# Editing a Minibinder Against Phosphohistidine Phosphatase

The target is phosphohistidine phosphatase from Mucilaginibacter.

Target sequence: MKQLMLIRHANALHQYVKGDFERQLSPKGINEAIEMADRVKEAGIKPQLIVTSEAARAESTAQIFAERLGLPAPTTNGVIYAGDQNDLLKIINELPAKKDCIALVGHNPDISNLLYLLTGDLKDVPTATVVLISFEFDDWQLISGGTGTIKWYGSPA

Starting binder sequence: VTEKERREAEVAFEFYLRLLRRSRAALAASTDPDRRRHLKKTIANKEELLRLVAREGGIEGMPPQI

A model of the two together, with the target as the first chain:
Amino acid sequence: MKQLMLIRHANALHQYVKGDFERQLSPKGINEAIEMADRVKEAGIKPQLIVTSEAARAESTAQIFAERLGLPAPTTNGVIYAGDQNDLLKIINELPAKKDCIALVGHNPDISNLLYLLTGDLKDVPTATVVLISFEFDDWQLISGGTGTIKWYGSPA
Amino acid sequence: VTEKERREAEVAFEFYLRLLRRSRAALAASTDPDRRRHLKKTIANKEELLRLVAREGGIEGMPPQI
């Protein structure tokens, strides 16, 4: 059984300086990411690995989750920032076989589109939302449209 | 600012200060010129961010740790 945790990066500052890639998490966003990481921990959910976009706001969100959950430092994948749901699916299909629960931190609309692709669910995915998706097989390569079931969903208060 | 906003700013300040300290330690340990240039840019960006967070959160009396 494979489980995928989708995380949309937390609230970010609206700044013109340094461009979109370098936009930083707002104080609100940092606190929401901490809250959501703690709620994931309280729910007994522990990803083994976090993969994140290289964008500053996504990487910081991933770092907060890793620290609060006691996980290894996040790894980055450069495709997540600009890739669509099909690019994200390809990343998921190539995840390491020895890991059974992996988190992916990314951006909308592509996180929402991926959730819909995998589960058929039109749930809203605001910043800092966490969705845990379960699949009835042991191989990341078998993950495809309609094969996932939402097991946990949380958004900040 | 509200009390909630001030508390949020304090938490954010501490998070970014930890990241700044990690970058400074990595710079002190690094000899690769490309890595050093990247770290110096990261440090400068985080210093600016810490000043912004302090100003916007009404906590400018909180000194940054070097």

Every structure and every effect on binding described here is a computed prediction, not a measurement.

## Trial 1

What is the net effect on binding of changing the binder's phenylalanine 15 and leucine 49 both to serine? A large predicted loss, so the starting design remains the template for further edits.

Phe15, on the binder's first helix, lies against target Ile30, Ser60 and Ile64, whereas serine only grazes the target and the pose shifts. Ser49, on the second helix, still meets target Gln24. Lost hydrophobic contact is a plausible cause, though either edit could contribute.

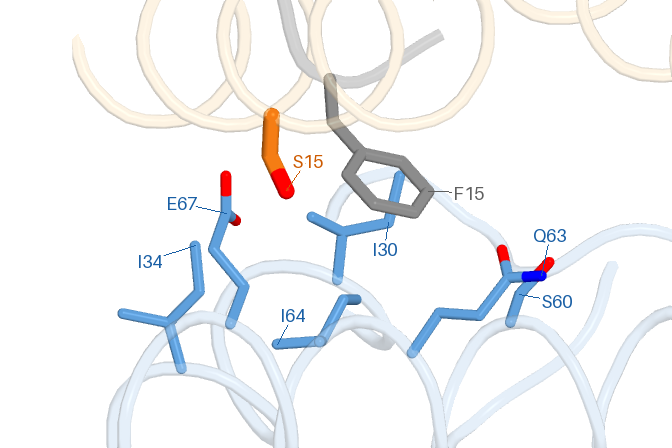
Phenylalanine 15 to serine, with the old side chain gray, the new one orange, and target residues including Ile30, Ile34 and Ile64 blue. Each close-up shows one of several predicted models, with close polar atoms joined by dashes; the discussion ignores those that don't recur across predictions.

## Trial 2

Are tyrosine 16 to phenylalanine and threonine 42 to isoleucine likely to strengthen binding? Yes, the predicted gain is large, and this variant becomes the template.

Binder Tyr16 touches target Ile30 and hydrogen-bonds to the target backbone at Leu25. In the variant the pose shifts: Phe16 settles against target Ile30, Ser60 and Ile64, while its neighbor Phe15 moves toward target Ile34. Ile42 brushes target Glu59 and Gln63, where threonine has no steady contact. A ring without a hydroxyl may better suit the isoleucine patch, but the edits are not tested separately.

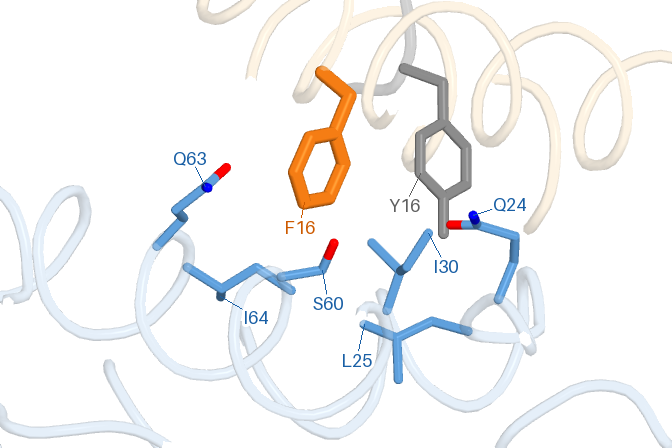
Tyrosine 16 to phenylalanine, with target Leu25, Ile30, Ser60 and Ile64.

## Trial 3

Do alanine 12 to leucine and asparagine 45 to aspartate make a better binder? No, it is predicted to be far worse.

In the template, Ala12 sits against target Ile30, and Asn45 hydrogen-bonds to target Gln24 and Ser60. The variant cannot be placed reliably, so explanations are tentative: leucine may crowd a tight spot, and aspartate lacks asparagine's hydrogen-bond donor.

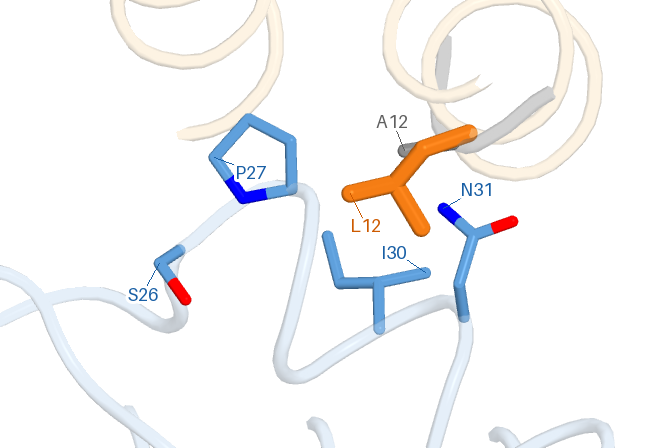
Alanine 12 to leucine, laid onto the template's pose, with target Pro27, Ile30 and Asn31.

## Trial 4

After glutamate 8 to tyrosine and leucine 52 to histidine, how well does the design bind? Much less well, the prediction says.

Tyr8 keeps glutamate's contacts with target Lys28 and Asn31, including a backbone hydrogen bond to the latter, and adds Pro27. His52 retains target Leu13 but loses Gln24, and binder Leu49 leaves target Leu25. The lost contacts cast suspicion on the histidine without proving it responsible.

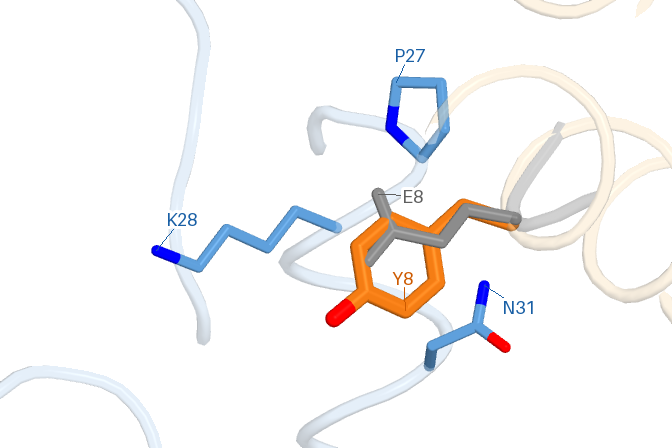
Glutamate 8 to tyrosine, with target Pro27, Lys28 and Asn31.

## Trial 5

How would alanine 12 to phenylalanine and leucine 19 to asparagine change engagement with the target? They are predicted to weaken it sharply.

The template rests Ala12 on target Ile30 and Leu19 on target Glu67, while the variant finds no convincing placement. A ring may not fit where a methyl group does, and asparagine offers less nonpolar surface than leucine.

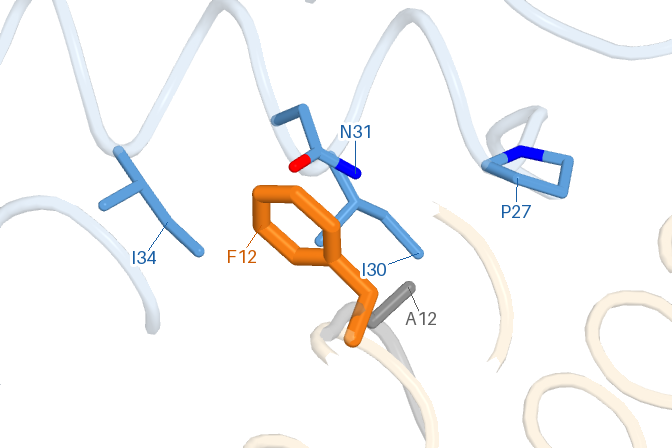
Alanine 12 to phenylalanine, laid onto the template's pose, with target Pro27, Ile30, Asn31 and Ile34.

## Trial 6

How do leucine 52 to tyrosine and glutamate 56 to aspartate affect the favorability of binding? It is computed to fall steeply.

Tyr52 keeps target Leu13 and Gln24 and also reaches the target's own Tyr16. However, Glu56 lies against target Leu13 and Pro27, and the shorter Asp56 only skims Pro27. Binder Leu49 also loses target Leu25. Extra bulk and reduced reach may together unsettle the second helix.

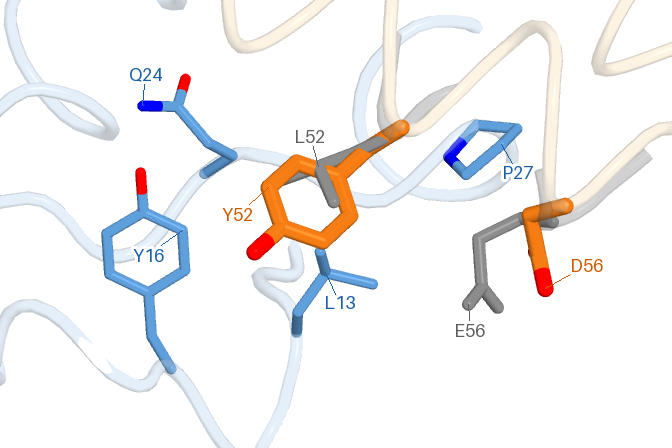
Leucine 52 to tyrosine and glutamate 56 to aspartate, with target Leu13, Tyr16, Gln24 and Pro27.

## Trial 7

What is the net effect of alanine 9 to leucine and phenylalanine 16 to methionine? A large loss in predicted binding.

Leu9 meets target Pro27 as alanine does. Met16 keeps target Ile30 and Ile64 but misses Ser60, and binder Glu8 and Val11 lose their packing against target Asn31. Methionine is hydrophobic, but its flexible chain may be a poor substitute for a flat ring.

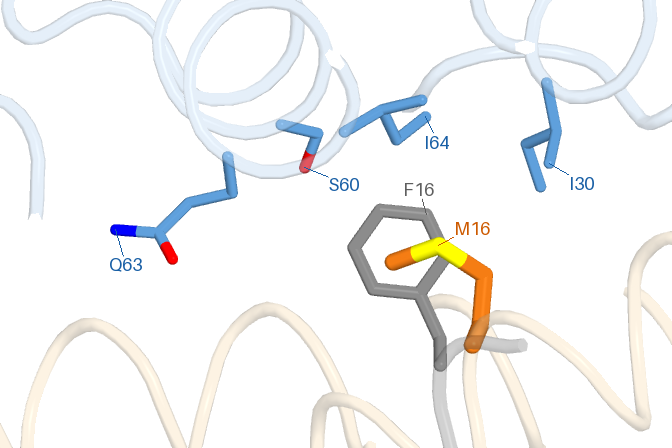
Phenylalanine 16 to methionine, with target Ile30, Ser60 and Ile64.

## Trial 8

Are phenylalanine 16 to serine and isoleucine 42 to valine likely to strengthen binding? No, they are expected to weaken it greatly.

Ser16 gives up target Ser60 and Ile64 and hardly reaches Ile30. Val42 brushes target Glu59 and Gln63 much as isoleucine does, so uncovering the hydrophobic patch is the likelier cause.

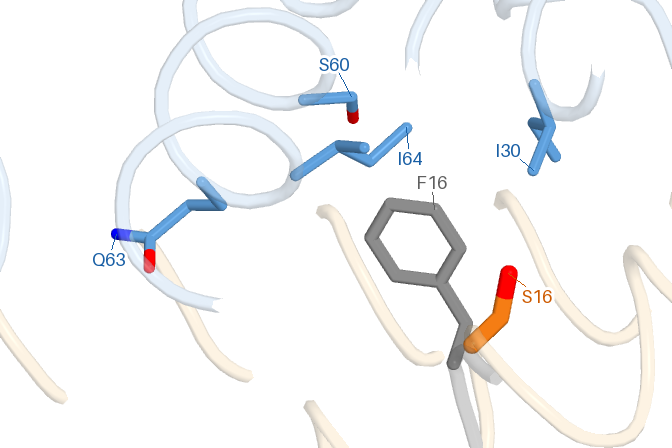
Phenylalanine 16 to serine, with target Ile30, Ser60 and Ile64.

## Trial 9

Is the variant with glutamate 8 to lysine and arginine 55 to tyrosine the better binder? No, it is predicted to be much worse.

Binder Glu8 lies beside target Lys28, while Arg55 has no lasting contact with the target. Placing one lysine next to another could cause repulsion, but the variant's position is too uncertain to confirm this.

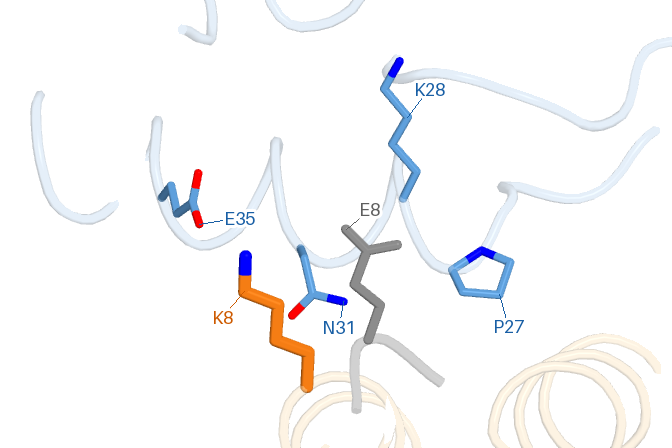
Glutamate 8 to lysine, with target Pro27, Lys28, Asn31 and Glu35.

## Trial 10

After glutamate 8 to aspartate and leucine 19 to arginine, how well does the design bind? Far less well, by prediction.

In the template, Glu8 meets target Lys28 and Asn31, and Leu19 meets target Glu67. Aspartate preserves the charge, and arginine could in principle pair with Glu67, yet no dependable pose emerges. Shorter reach or the loss of leucine's nonpolar surface might matter, but the contacts cannot settle it.

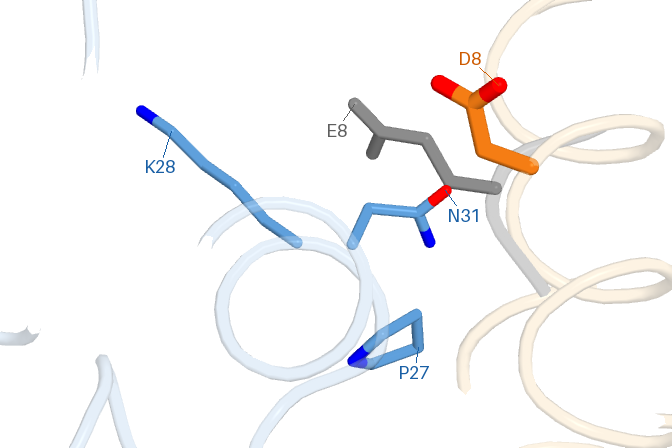
Glutamate 8 to aspartate, laid onto the template's pose, with target Pro27, Lys28 and Asn31.

## Trial 11

How would glutamate 8 to tryptophan and valine 53 to threonine change engagement? They leave predicted engagement about the same, and neither is kept.

Trp8 preserves the contacts with target Lys28 and Asn31 and adds Pro27. Thr53 touches that proline more lightly than valine does, and binder Leu49 loses target Gln24 and Leu25. Gains and losses may cancel, and a negative charge at position 8 appears dispensable.

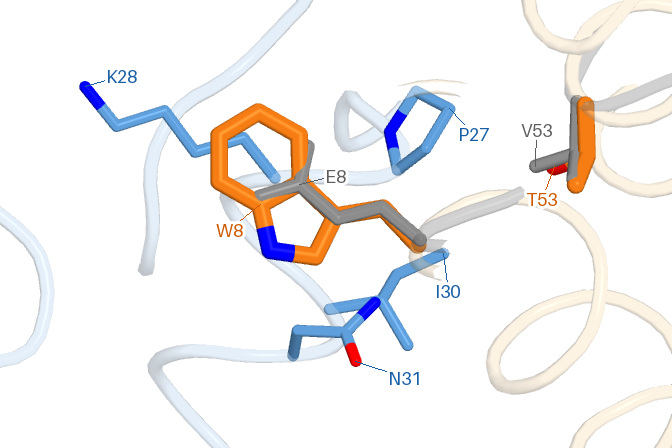
Glutamate 8 to tryptophan and valine 53 to threonine, with target Pro27, Lys28, Ile30 and Asn31.

## Trial 12

How do lysine 46 to glutamine and leucine 52 to alanine affect the favorability of binding? It is predicted to rise, and both edits enter the template.

Gln46 hydrogen-bonds to target Gln63 just as lysine does. Ala52 lets go of target Leu13 but keeps Gln24, and binder Phe16 gains contact with target Gln63. A smaller residue at 52 may let the binder seat better, although the neutral glutamine could equally be helping.

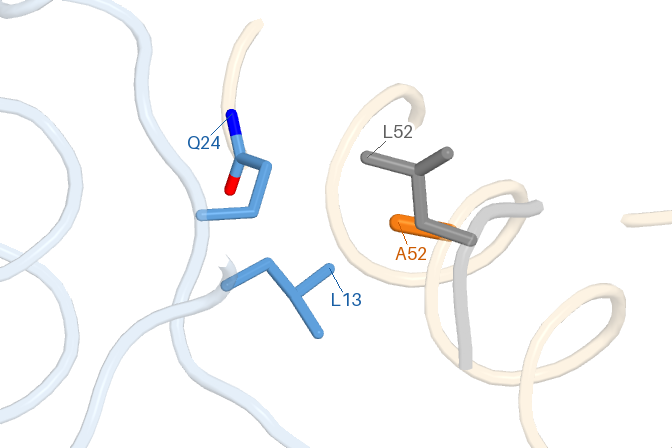
Leucine 52 to alanine, with target Leu13 and Gln24.

## Trial 13

What is the net effect of leucine 49 to tryptophan and alanine 52 to histidine? A large predicted loss of binding.

Leu49 fits against target Gln24, Leu25 and Ile30. Trp49 reaches target Pro27 and hydrogen-bonds to the Leu25 backbone, but His52 trades target Gln24 for a faint touch on Leu13. Binder Val53 loses target Pro27, and binder Arg18 approaches the like-charged target Arg68. The added bulk seems to disturb more than the new contacts repay.

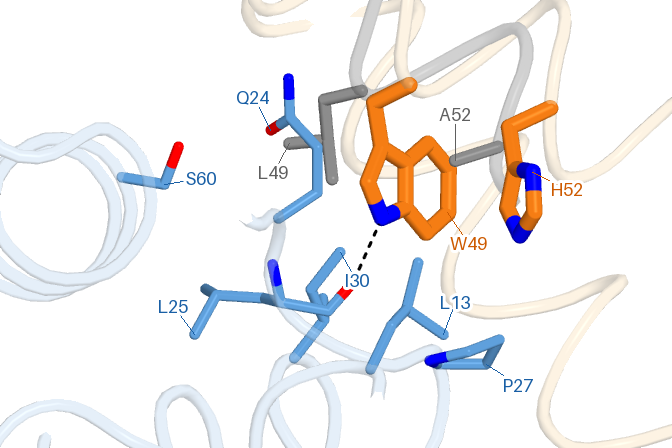
Leucine 49 to tryptophan and alanine 52 to histidine, with target Leu13, Gln24, Leu25, Pro27 and Ile30.

## Trial 14

Are arginine 22 to lysine and glutamate 48 to aspartate likely to strengthen binding? No, the prediction is roughly neutral, and the template stands.

Lys22 maintains the salt bridge to target Glu67, and Asp48 the one to target Lys18, though it no longer touches Gln24. At these positions, charge may matter more than exact shape.

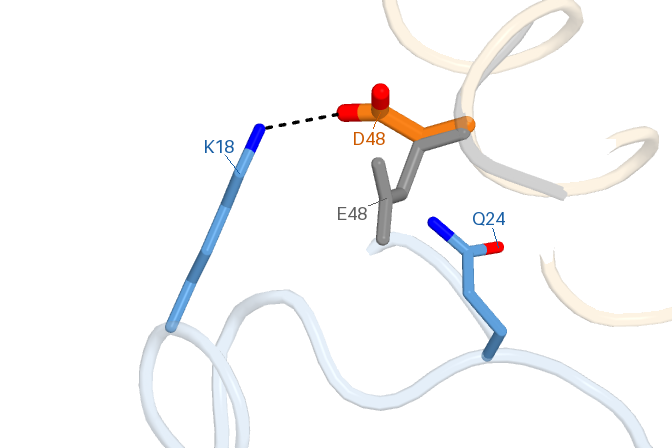
Glutamate 48 to aspartate, with target Lys18 and Gln24.

## Trial 15

Does pairing arginine 7 to glutamate with glutamate 48 to aspartate give a better binder? No, it is predicted to be comparable, and is not carried forward.

Binder position 7 makes no consistent target contact with either charge, which may explain why the reversal is tolerated. Asp48 again keeps the bridge to target Lys18 while dropping Gln24.

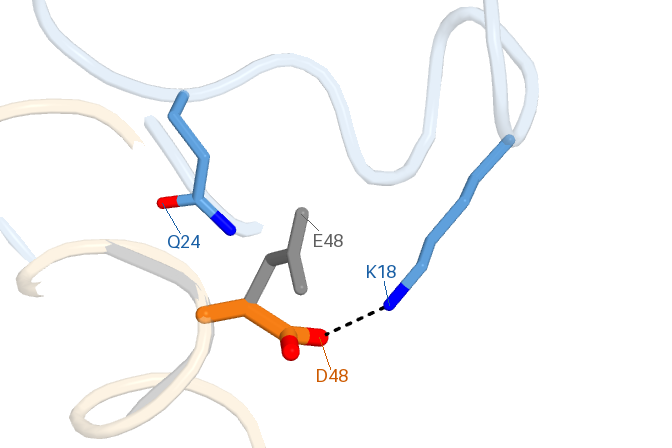
Glutamate 48 to aspartate, shown beside target Lys18 and Gln24.

## Trial 16

After glutamate 8 to leucine and alanine 12 to methionine, how well does the design bind? It is expected to bind far less well.

The template's Glu8 contacts target Lys28 and Asn31, and its Ala12 contacts Ile30, but the variant has no trustworthy pose. Every enlargement of Ala12 tried ends this way, suggesting limited room, though each comes with a second edit.

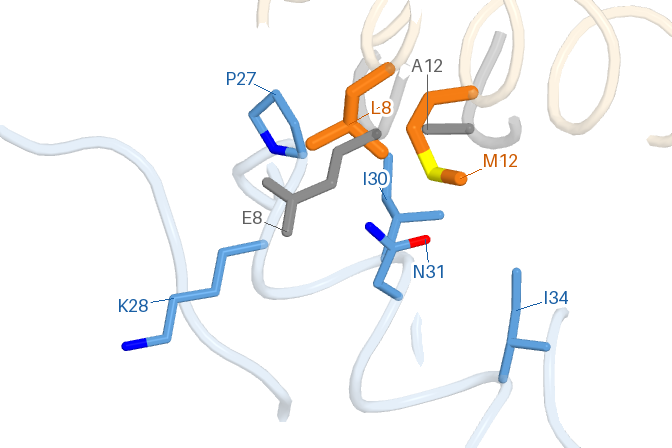
Alanine 12 to methionine and glutamate 8 to leucine, with target Lys28, Ile30 and Asn31.

## Trial 17

How would phenylalanine 16 to tyrosine and glutamate 48 to glutamine change engagement? They greatly weaken it in the prediction.

With the hydroxyl restored, binder Tyr16 again hydrogen-bonds to the target backbone at Leu25, abandoning Ser60, Gln63 and Ile64 as the pose shifts. Uncharged Gln48 loses the salt bridge to target Lys18. Either change could be costly, and the regained hydrogen bond apparently does not compensate.

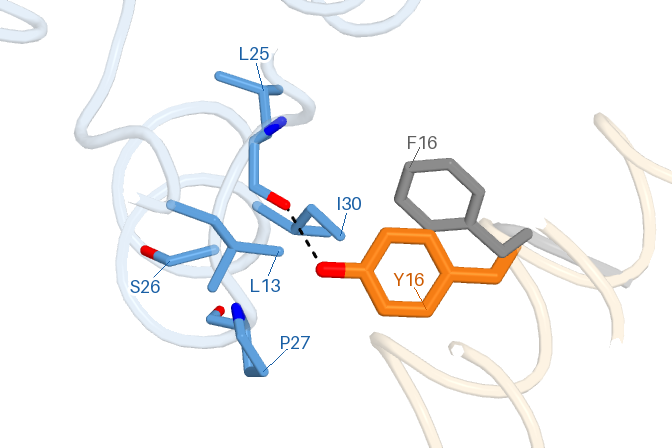
Phenylalanine 16 to tyrosine, with the old binder laid onto the new pose beside target Leu25, Pro27 and Ile30.

## Trial 18

How do phenylalanine 16 to glutamate and arginine 22 to asparagine affect the favorability of binding? It is predicted to go down.

Of the ring's target partners, Glu16 keeps only Ile30, and Asn22 loses the salt bridge to target Glu67. A carboxylate probably suits the hydrophobic patch poorly, though the contacts do not explain why this loss is milder than with other replacements of Phe16.

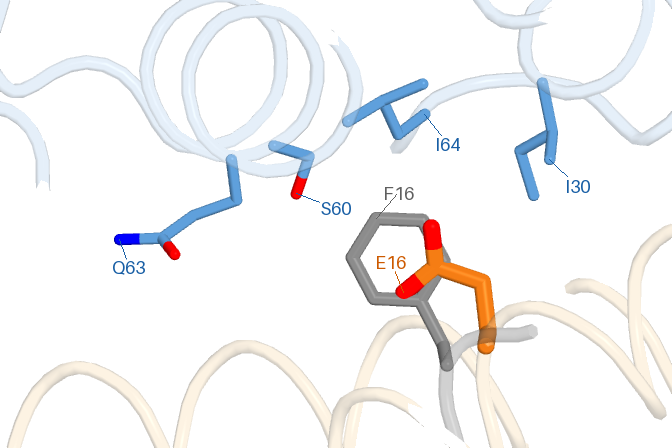
Phenylalanine 16 to glutamate, with target Ile30, Ser60, Gln63 and Ile64.

## What this target wants from a binder

The best design is the template from trial 12, predicted to bind far better than the start, with a confidently modelled interface. It carries tyrosine 16 to phenylalanine, threonine 42 to isoleucine, lysine 46 to glutamine and leucine 52 to alanine.

Final binder sequence: VTEKERREAEVAFEFFLRLLRRSRAALAASTDPDRRRHLKKIIANQEELLRAVAREGGIEGMPPQI

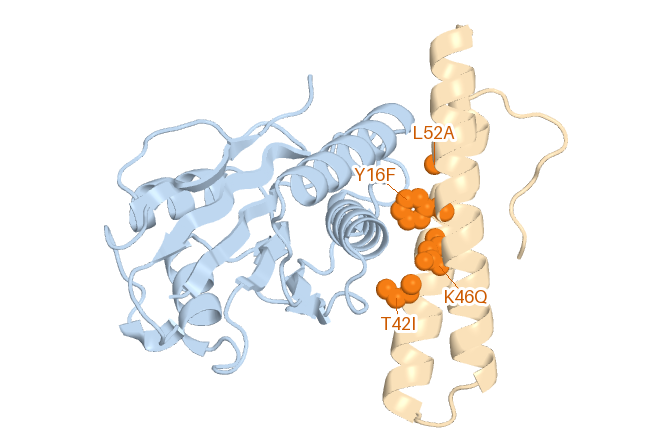
The final complex, with the target pale blue, the binder pale orange, and side chains that differ from the start as orange spheres.

On the first helix, the predictions favor neighboring nonpolar rings: Phe16 against target Ile30, Ser60, Gln63 and Ile64, and Phe15 against target Ile34, Ile64, Glu67 and Arg68. They also favor a small Ala12 facing target Ile30. Position 8, beside target Lys28 and Asn31, accepts glutamate and, in one pairing, tryptophan.

On the second helix, they favor a medium-sized hydrophobic Leu49 and a small Ala52 around target Gln24, with Val53 and Glu56 reaching target Pro27. Ile42 rests on target Glu59, and Gln46 hydrogen-bonds to target Gln63. Salt bridges join binder Arg22, Lys41 and Glu48 to target Glu67, Glu54 and Lys18 respectively, and same-charge swaps at 22 and 48 appear tolerated.

Because the edits come in pairs, single-position lessons remain inferences. The predictions nonetheless argue against replacing either ring, enlarging binder positions 12, 49 or 52, making Leu19 polar, or removing the charges at 22 and 48.